The target was a YjbH domain-containing protein from Streptomyces.

Target sequence: MYLVHIHLRSPANGEALTRDIAAVVMAAGLEAGLEHVTVHTGGIPCPVIGIYVRAATLRAAEALAKEIWSRASATDRRLSRWVPLRIEVPLLVPPEWLT

Starting binder sequence: MKKEEFEKYLDDYLESFFEEFKSIIKKDGKDALKEVVETVINNINAASERKGKSPAPFVFEDDDEEAEFIIEKLKKILQ

Backbone model:
Amino acid sequence: MYLVHIHLRSPANGEALTRDIAAVVMAAGLEAGLEHVTVHTGGIPCPVIGIYVRAATLRAAEALAKEIWSRASATDRRLSRWVPLRIEVPLLVPPEWLT
Amino acid sequence: MKKEEFEKYLDDYLESFFEEFKSIIKKDGKDALKEVVETVINNINAASERKGKSPAPFVFEDDDEEAEFIIEKLKKILQ
Repeated sequence: MYLVHIHLRSPANGEALTRDIAAVVMAAGLEAGLEHVTVHTGGIPCPVIGIYVRAATLRAAEALAKEIWSRASATDRRLSRWVPLRIEVPLLVPPEWLT
Repeated sequence: MKKEEFEKYLDDYLESFFEEFKSIIKKDGKDALKEVVETVINNINAASERKGKSPAPFVFEDDDEEAEFIIEKLKKILQ
């Protein structure tokens, strides 16, 4: 299982991301192996949705998260106004790896 | 990576996502602990896929030892 973060840009009207969006995302991912959804509405600089998916590889997990977001945003017009800036497994890379 | 360096990396990783992991374990109980441990292992190993390095494989000889180590740290954090 992988945790994938969807980093969102809010609409210009200042609309807040609500907790009921988690249910829309969960429904969109049931057949794709989505196990848990978390919503982080206070994120800086942007809100984050945490998606816990069963996948064999990093690439498969990120591809599933992209598919789930596409499906959820097509189902609910509130989500279509939110722009996904990044959809990726959150990494904490030790500084020594960067050299 | 030396064992002490990995322990600090793991502590930093768990601290960064603590509230998220805690909410899942509280919501879904003990079965969710196994899922969180699996997620932590897989997400840490994702760094190796992306950078061509591994934070973990040279510290533990098998996955059960790594999983038990992470379980004990999560239990301490949840207290």

All structures and effects on binding described here were predicted by computer, not measured in a laboratory.

## Design 1: p.Phe17Trp/p.Ala46Val

The starting binder served as the first parent. Its loop residue Phe17 rested on target His5 and Pro90, and Ala46, in helix 3, touched target Leu58. The predicted effect of enlarging both was detrimental. The variant could not be placed reliably on the target; crowding was plausible, but neither change could be blamed individually.

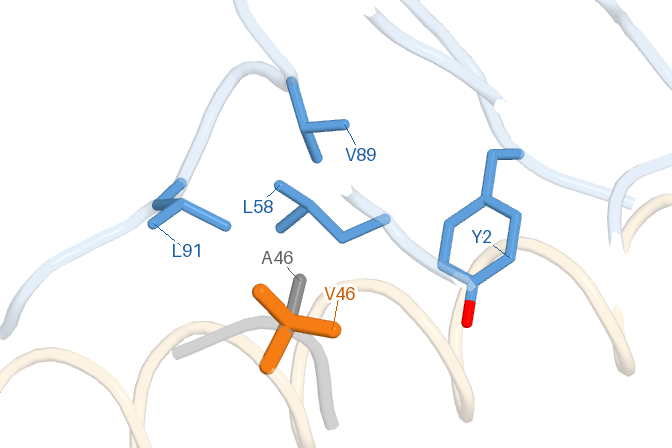
The p.Ala46Val change near target Tyr2, Leu58, Val89 and Leu91, with the old side chain gray, the new one orange and target residues blue. In every panel, a dashed line is a polar contact in that particular model; some don't hold up in repeat predictions, and the text doesn't count them.

## Design 2: p.Glu20Tyr/p.Asn42Phe

Binder Glu20, in helix 2, hydrogen-bonded to target His5 and Thr38 and lay against Leu3, His40 and Tyr52. Binder Asn42, in helix 3, bonded to the backbone of target Met1 and touched Tyr2. With aromatics at both positions, the binder was expected to bind less avidly. No dependable complex emerged, perhaps because the rings could not reproduce those hydrogen bonds.

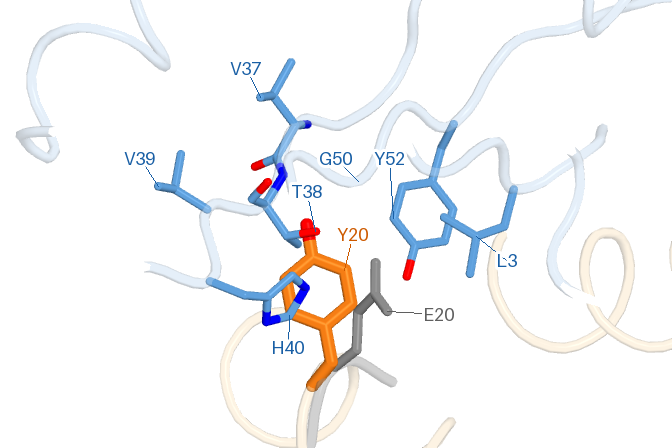
The p.Glu20Tyr change, overlaid on the parent's pose, near target Leu3, Thr38, His40 and Tyr52.

## Design 3: p.Glu38Leu

In helix 3, binder Glu38 formed a salt bridge with target Arg54 and a hydrogen bond to the backbone of target Met1. The p.Glu38Leu variant was predicted to lose affinity, and its position on the target was uncertain. A leucine side chain offers neither charge nor hydrogen bonding, which probably explained the loss.

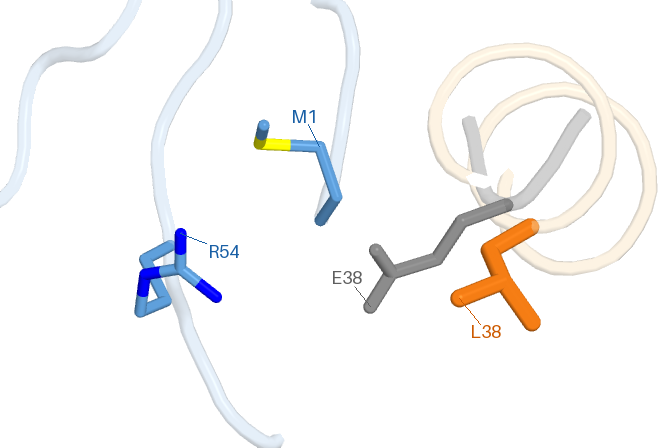
The p.Glu38Leu change beside target Met1 and Arg54.

## Design 4: p.Glu20Leu/p.Thr39Asp/p.Asn42Phe

This design replaced the binder's hydrogen-bonding Glu20 and Asn42 along with Thr39, which nestled from helix 3 against target Tyr2, Leu3 and Tyr52. The computed effect on binding was detrimental, and no trustworthy arrangement was found. Lost hydrogen bonds could have contributed, as could the cost of putting a charged aspartate among largely hydrophobic neighbors.

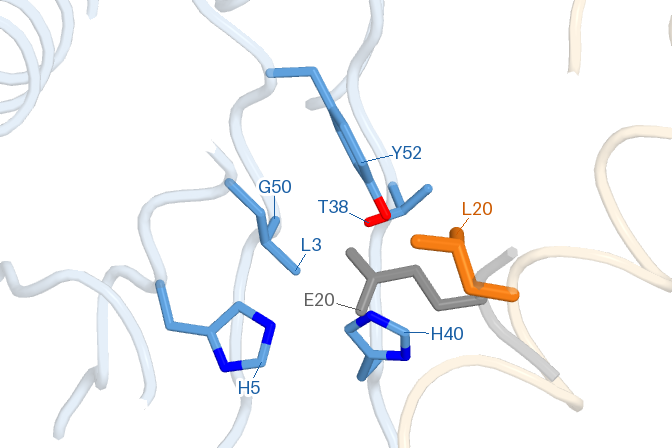
The p.Glu20Leu change, overlaid on the parent's pose, near target His5, Thr38, His40 and Tyr52.

## Design 5: p.Ala46Leu

Here the only change was at binder Ala46, whose methyl group met target Leu58. With p.Ala46Leu, the binder was predicted to bind less avidly. It had no well-defined placement, so the reason remained a guess: leucine may have reached too far for the space beside helix 3.

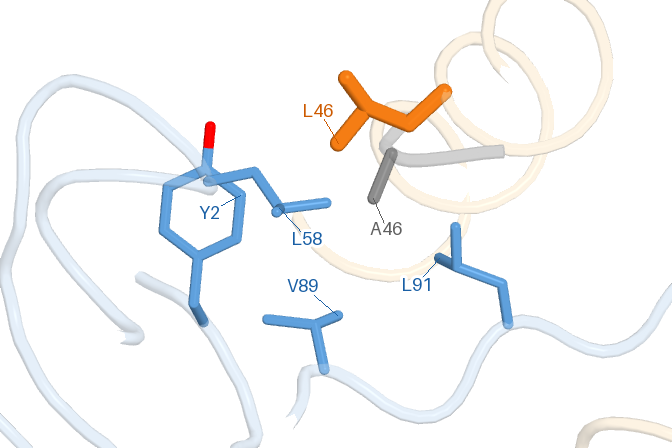
The p.Ala46Leu change among target Tyr2, Leu58, Val89 and Leu91.

## Design 6: p.Glu20Arg/p.Arg50Ile

Binder Glu20 faced target His5, Thr38 and His40, while Arg50, in helix 3, formed salt bridges with target Glu62 and Glu88 and touched Leu91. The variant carrying both changes was expected to lose affinity. Its contacts could not be read with confidence. Reversing one charge and deleting another may have disrupted polar pairing at either site.

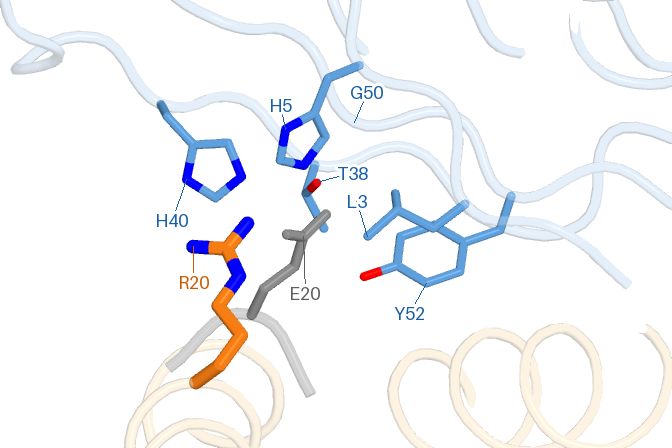
The p.Glu20Arg change, overlaid on the parent's pose, near target His5, Thr38, His40 and Tyr52.

## Design 7: p.Glu38Lys/p.Asn43Arg

Binder Glu38 paired with target Arg54, and Asn43, further along helix 3, hydrogen-bonded to the backbone of target Leu3 and touched Val89. The modelled effect of making both positive was detrimental, again without a reliable complex. Lys38 may have repelled target Arg54, and Arg43 may have been too long to sit against the target backbone.

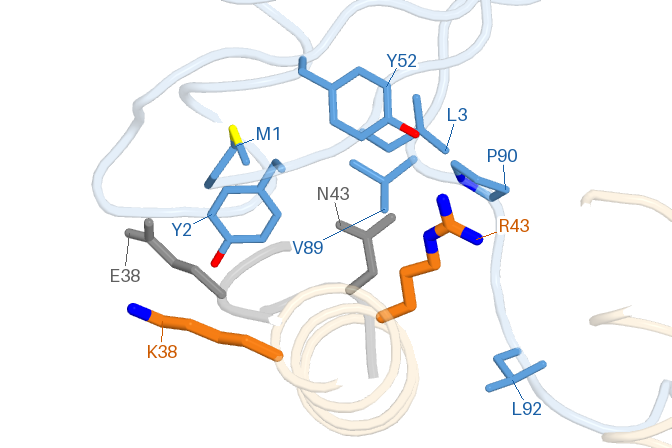
The p.Glu38Lys/p.Asn43Arg changes near target Met1, Tyr2, Leu3 and Val89.

## Design 8: p.Glu20Asp/p.Glu35Met

One change shortened binder Glu20, the partner of target His5 and Thr38, while keeping its charge. The other replaced binder Glu35, in helix 3, which touched target Met1 and lay near the target's own Glu35. With this pair, the binder was predicted to bind more avidly, and it became the parent.

Asp20 hydrogen-bonded to target His5 and His40 and, through its backbone, to Tyr52. Met35 still touched target Met1, and binder Phe21 and Ser23 gained hydrogen bonds to target Tyr52 and His36, respectively. A better-seated helix 2, relief of charge repulsion, or both could have been responsible.

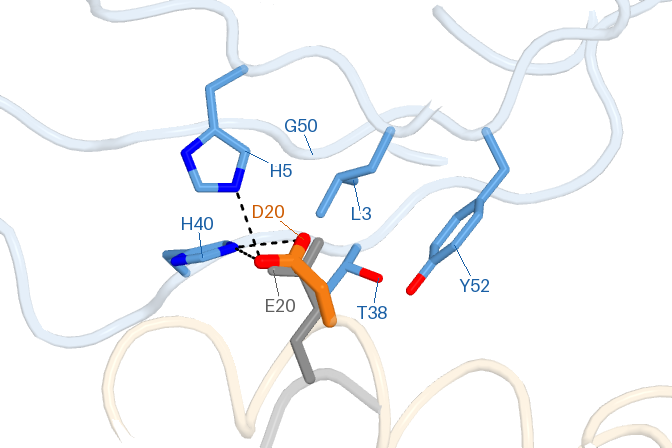
The p.Glu20Asp change among target Leu3, His5, Thr38, His40 and Tyr52.

## Design 9: p.Asn43Phe

In the new parent, Asn43 lay against target Leu3 and Val89 and still bonded to the Leu3 backbone. The p.Asn43Phe variant was predicted to lose a great deal of affinity, and no convincing complex formed. The ring could not replace the amide's hydrogen bond and was probably too bulky here, as arginine may have been.

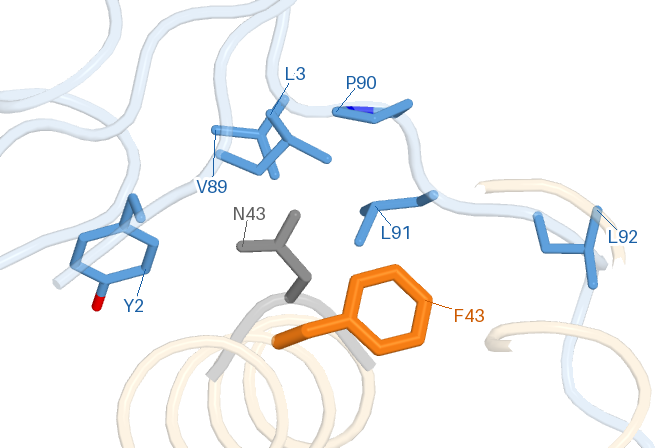
The p.Asn43Phe change near target Leu3, Val89, Pro90 and Leu91.

## Design 10: p.Phe21Leu

Binder Phe21, in helix 2, met the target through a backbone hydrogen bond to Tyr52. The predicted effect of p.Phe21Leu on binding was detrimental. Leu21 made no lasting contact, and among other shifts binder Tyr9 lost its bond to target Leu92. Since leucine has the same backbone atoms, the phenyl ring may have acted indirectly, by positioning the helix.

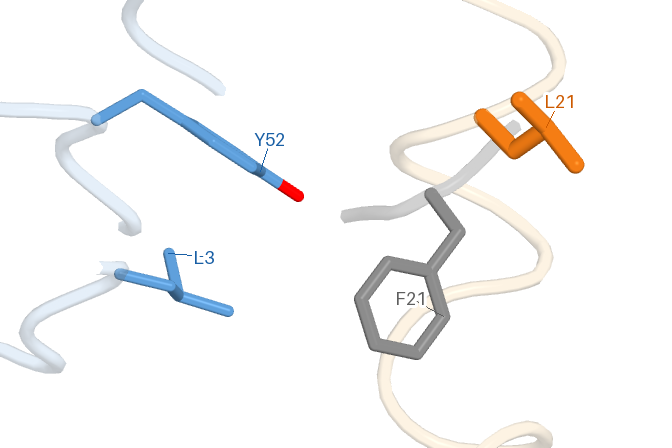
The p.Phe21Leu change near target Leu3 and Tyr52.

## Design 11: p.Tyr9Ile/p.Tyr13Met/p.Ser48Ile

In helix 1, binder Tyr9 and Tyr13 leaned on target Leu92 and hydrogen-bonded to the backbones of Leu92 and Pro90, respectively. Binder Ser48, in helix 3, only grazed target Trp97. With all three made nonpolar, the binder was expected to bind less avidly.

Ile9 reached target Pro94 and Trp97, Met13 stayed on Leu92, and Ile48 settled against Trp97. This packing apparently did not compensate for the missing tyrosine hydrogen bonds, although the changes were not tested separately.

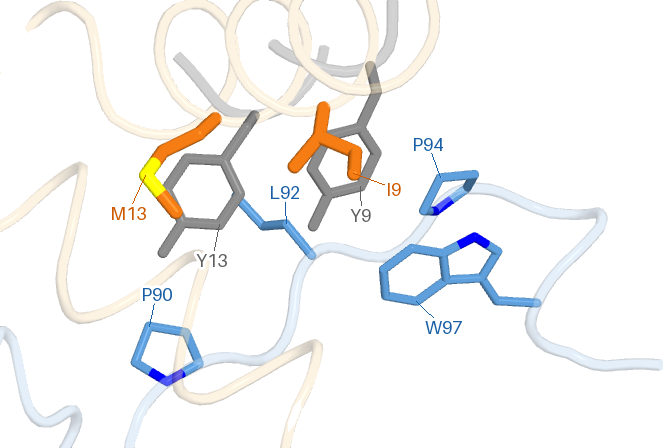
The p.Tyr9Ile/p.Tyr13Met changes along target Pro90, Leu92, Pro94 and Trp97.

## Design 12: p.Ile24Thr/p.Ser48Gln

Binder Ile24, in helix 2, rested against target His36 and Tyr52, with a backbone hydrogen bond to His36; Ser48 skimmed target Trp97. The doubly changed variant was computed to lose affinity. Thr24 gained a hydrogen bond to target Tyr52 and Gln48 contacted Trp97, but the backbone bonds at binder positions 21 and 24 disappeared. The smaller, more polar threonine may have seated helix 2 less well.

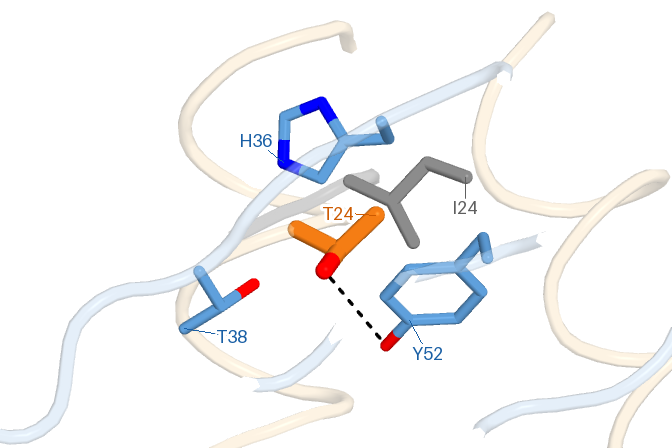
The p.Ile24Thr change beside target His36, Thr38 and Tyr52.

## Design 13: p.Phe58Tyr

Binder Phe58 lay in a loop without persistent target contact. The predicted effect of p.Phe58Tyr on binding was about neutral, and the parent was kept. The tyrosine did not engage the target either, so its added hydroxyl presumably had little to contribute.

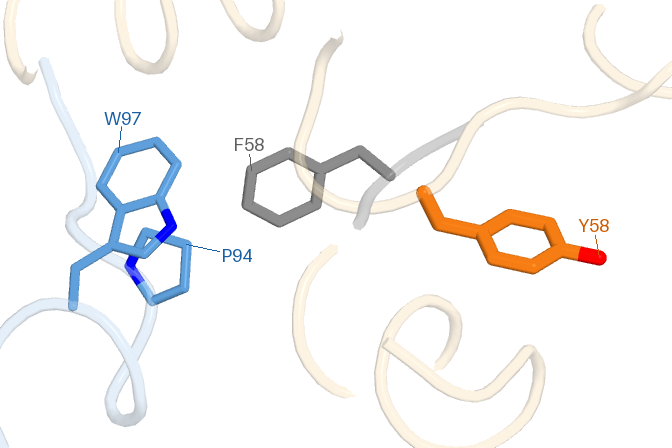
The p.Phe58Tyr change shown with target Pro94 and Trp97.

## Design 14: p.Ile24Phe

This design returned to binder Ile24, against target His36 and Tyr52. With p.Ile24Phe, the binder was predicted to bind more avidly, and the change was carried forward. Phe24 kept the same partners and backbone hydrogen bond, while binder Met35 gained contact with target Glu35. A broad, flat ring likely fitted the aromatic neighbors better than isoleucine or threonine did.

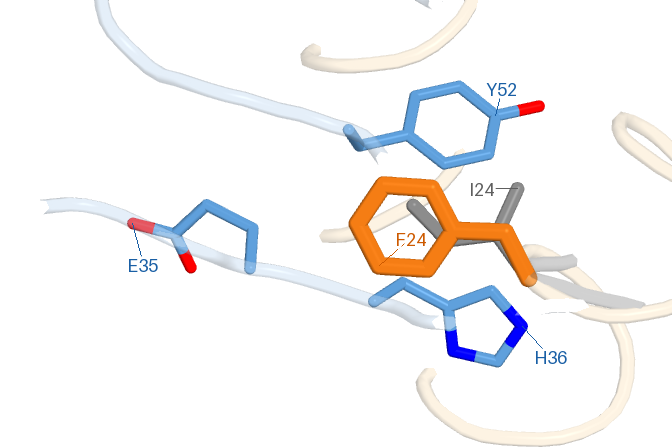
The p.Ile24Phe change beside target Glu35, His36 and Tyr52.

## Design 15: p.Phe17Val/p.Ala46Val/p.Glu68Asp

Binder Phe17 still lay on target His5 and Pro90, and Ala46 on target Leu58; Glu68, in helix 4, had no consistent target partner. The variant with all three changes was predicted to gain affinity by a large margin, and it became the parent.

Val17 now touched target Leu3, Val46 remained on Leu58, and Asp68 stayed unengaged. Binder Met1, Leu10 and Tyr13 gained packing against target Trp97, Leu92 and Pro90, respectively, while Tyr9 let go of Leu92. A smaller residue 17 may have let helix 1 resettle, but no change could be credited alone. Val46 had also appeared in design 1, a reminder that a losing combination does not condemn each of its parts.

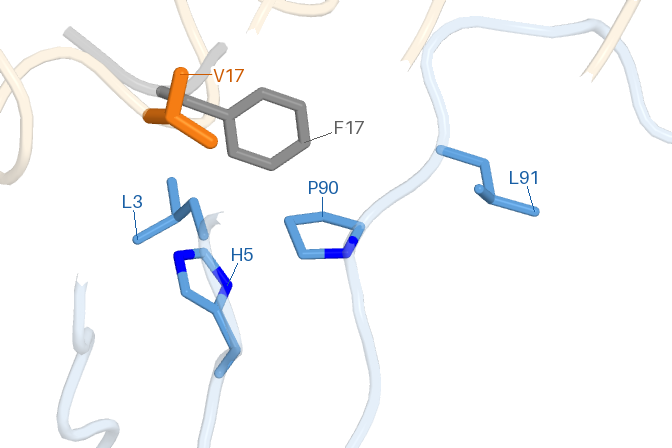
The p.Phe17Val change near target Leu3, His5, Pro90 and Leu91.

## Design 16: p.Glu5Gln/p.Thr39Ala

Binder Glu5, in helix 1, had no stable target contact in this parent, whereas Thr39 fitted against target Tyr2, Leu3 and Tyr52. The modelled effect of changing both was detrimental. Gln5 remained unengaged, Ala39 traded target Leu3 for Met1, and binder Glu19 lost its packing against target His40. Alanine probably filled the site less completely, though a contribution from Gln5 was not excluded.

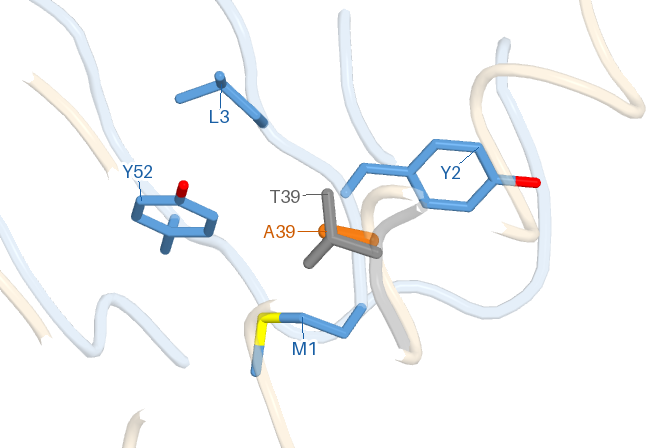
The p.Thr39Ala change among target Met1, Tyr2, Leu3 and Tyr52.

## Design 17: p.Val40Ala/p.Arg50Lys

In helix 3, binder Val40 just brushed target Leu92, and Arg50, no longer making its original salt bridges, lay on target Leu98. With p.Val40Ala/p.Arg50Lys, the binder was expected to bind more avidly, and both changes were kept.

Ala40 made no regular contact, while Lys50 rested on target Leu91. Binder Tyr9 recovered its hold on target Leu92 and Lys27 bonded to the backbone of target Glu35, although the packing gained by binder Met1, Leu10 and Tyr13 was lost. The interface seemed to have readjusted, but the contacts did not reveal which change mattered.

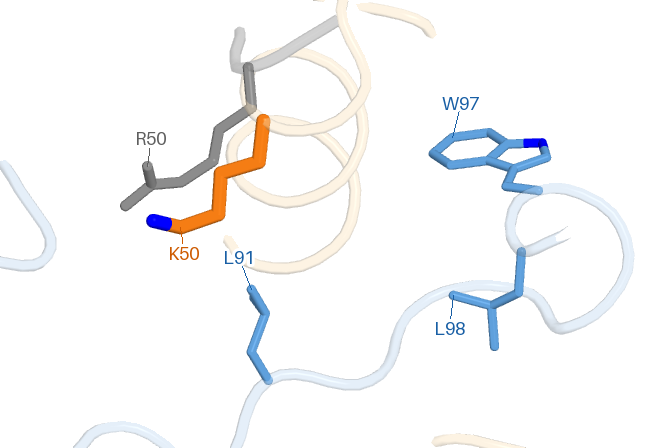
The p.Arg50Lys change near target Leu91, Trp97 and Leu98.

## What the predictions favored

Design 17 was the best overall, with a confidently modelled interface and far better predicted binding than the start. It carried p.Phe17Val/p.Glu20Asp/p.Ile24Phe/p.Glu35Met/p.Val40Ala/p.Ala46Val/p.Arg50Lys/p.Glu68Asp.

Final binder sequence: MKKEEFEKYLDDYLESVFEDFKSFIKKDGKDALKMVVETAINNINVASEKKGKSPAPFVFEDDDEEADFIIEKLKKILQ

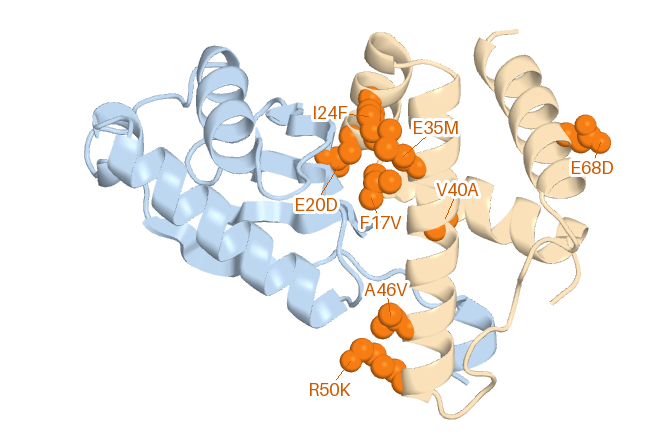
The final complex, with the target pale blue, the binder pale orange and side chains that differ from the start as orange spheres.

Against the target's strands, the predictions favored a short acid at binder position 20, facing target His5 and His40, and an aromatic ring at 24, against target His36 and Tyr52. Binder Phe21 seemed to support this helix, while Glu19, Ser23 and Lys27 added hydrogen bonds.

Near the target's N-terminus, they favored an uncharged Met35, a space-filling Thr39 and the compact amides Asn42 and Asn43 in the binder. Along the target's hydrophobic stretch from Leu91 to Trp97, they favored keeping binder Tyr9 and Tyr13. Val17, Ala40, Val46 and Lys50 were supported only in combination with other changes.

The predictions argued most directly against phenylalanine at binder position 43 and leucine at 21, 38 or 46, although Glu38 no longer featured in the final interface. Combined changes also cautioned against bulky, nonpolar or positive residues at 20, tryptophan at 17, threonine at 24, aspartate or alanine at 39, and trading hydrogen bonds to the target's backbone for hydrophobic bulk.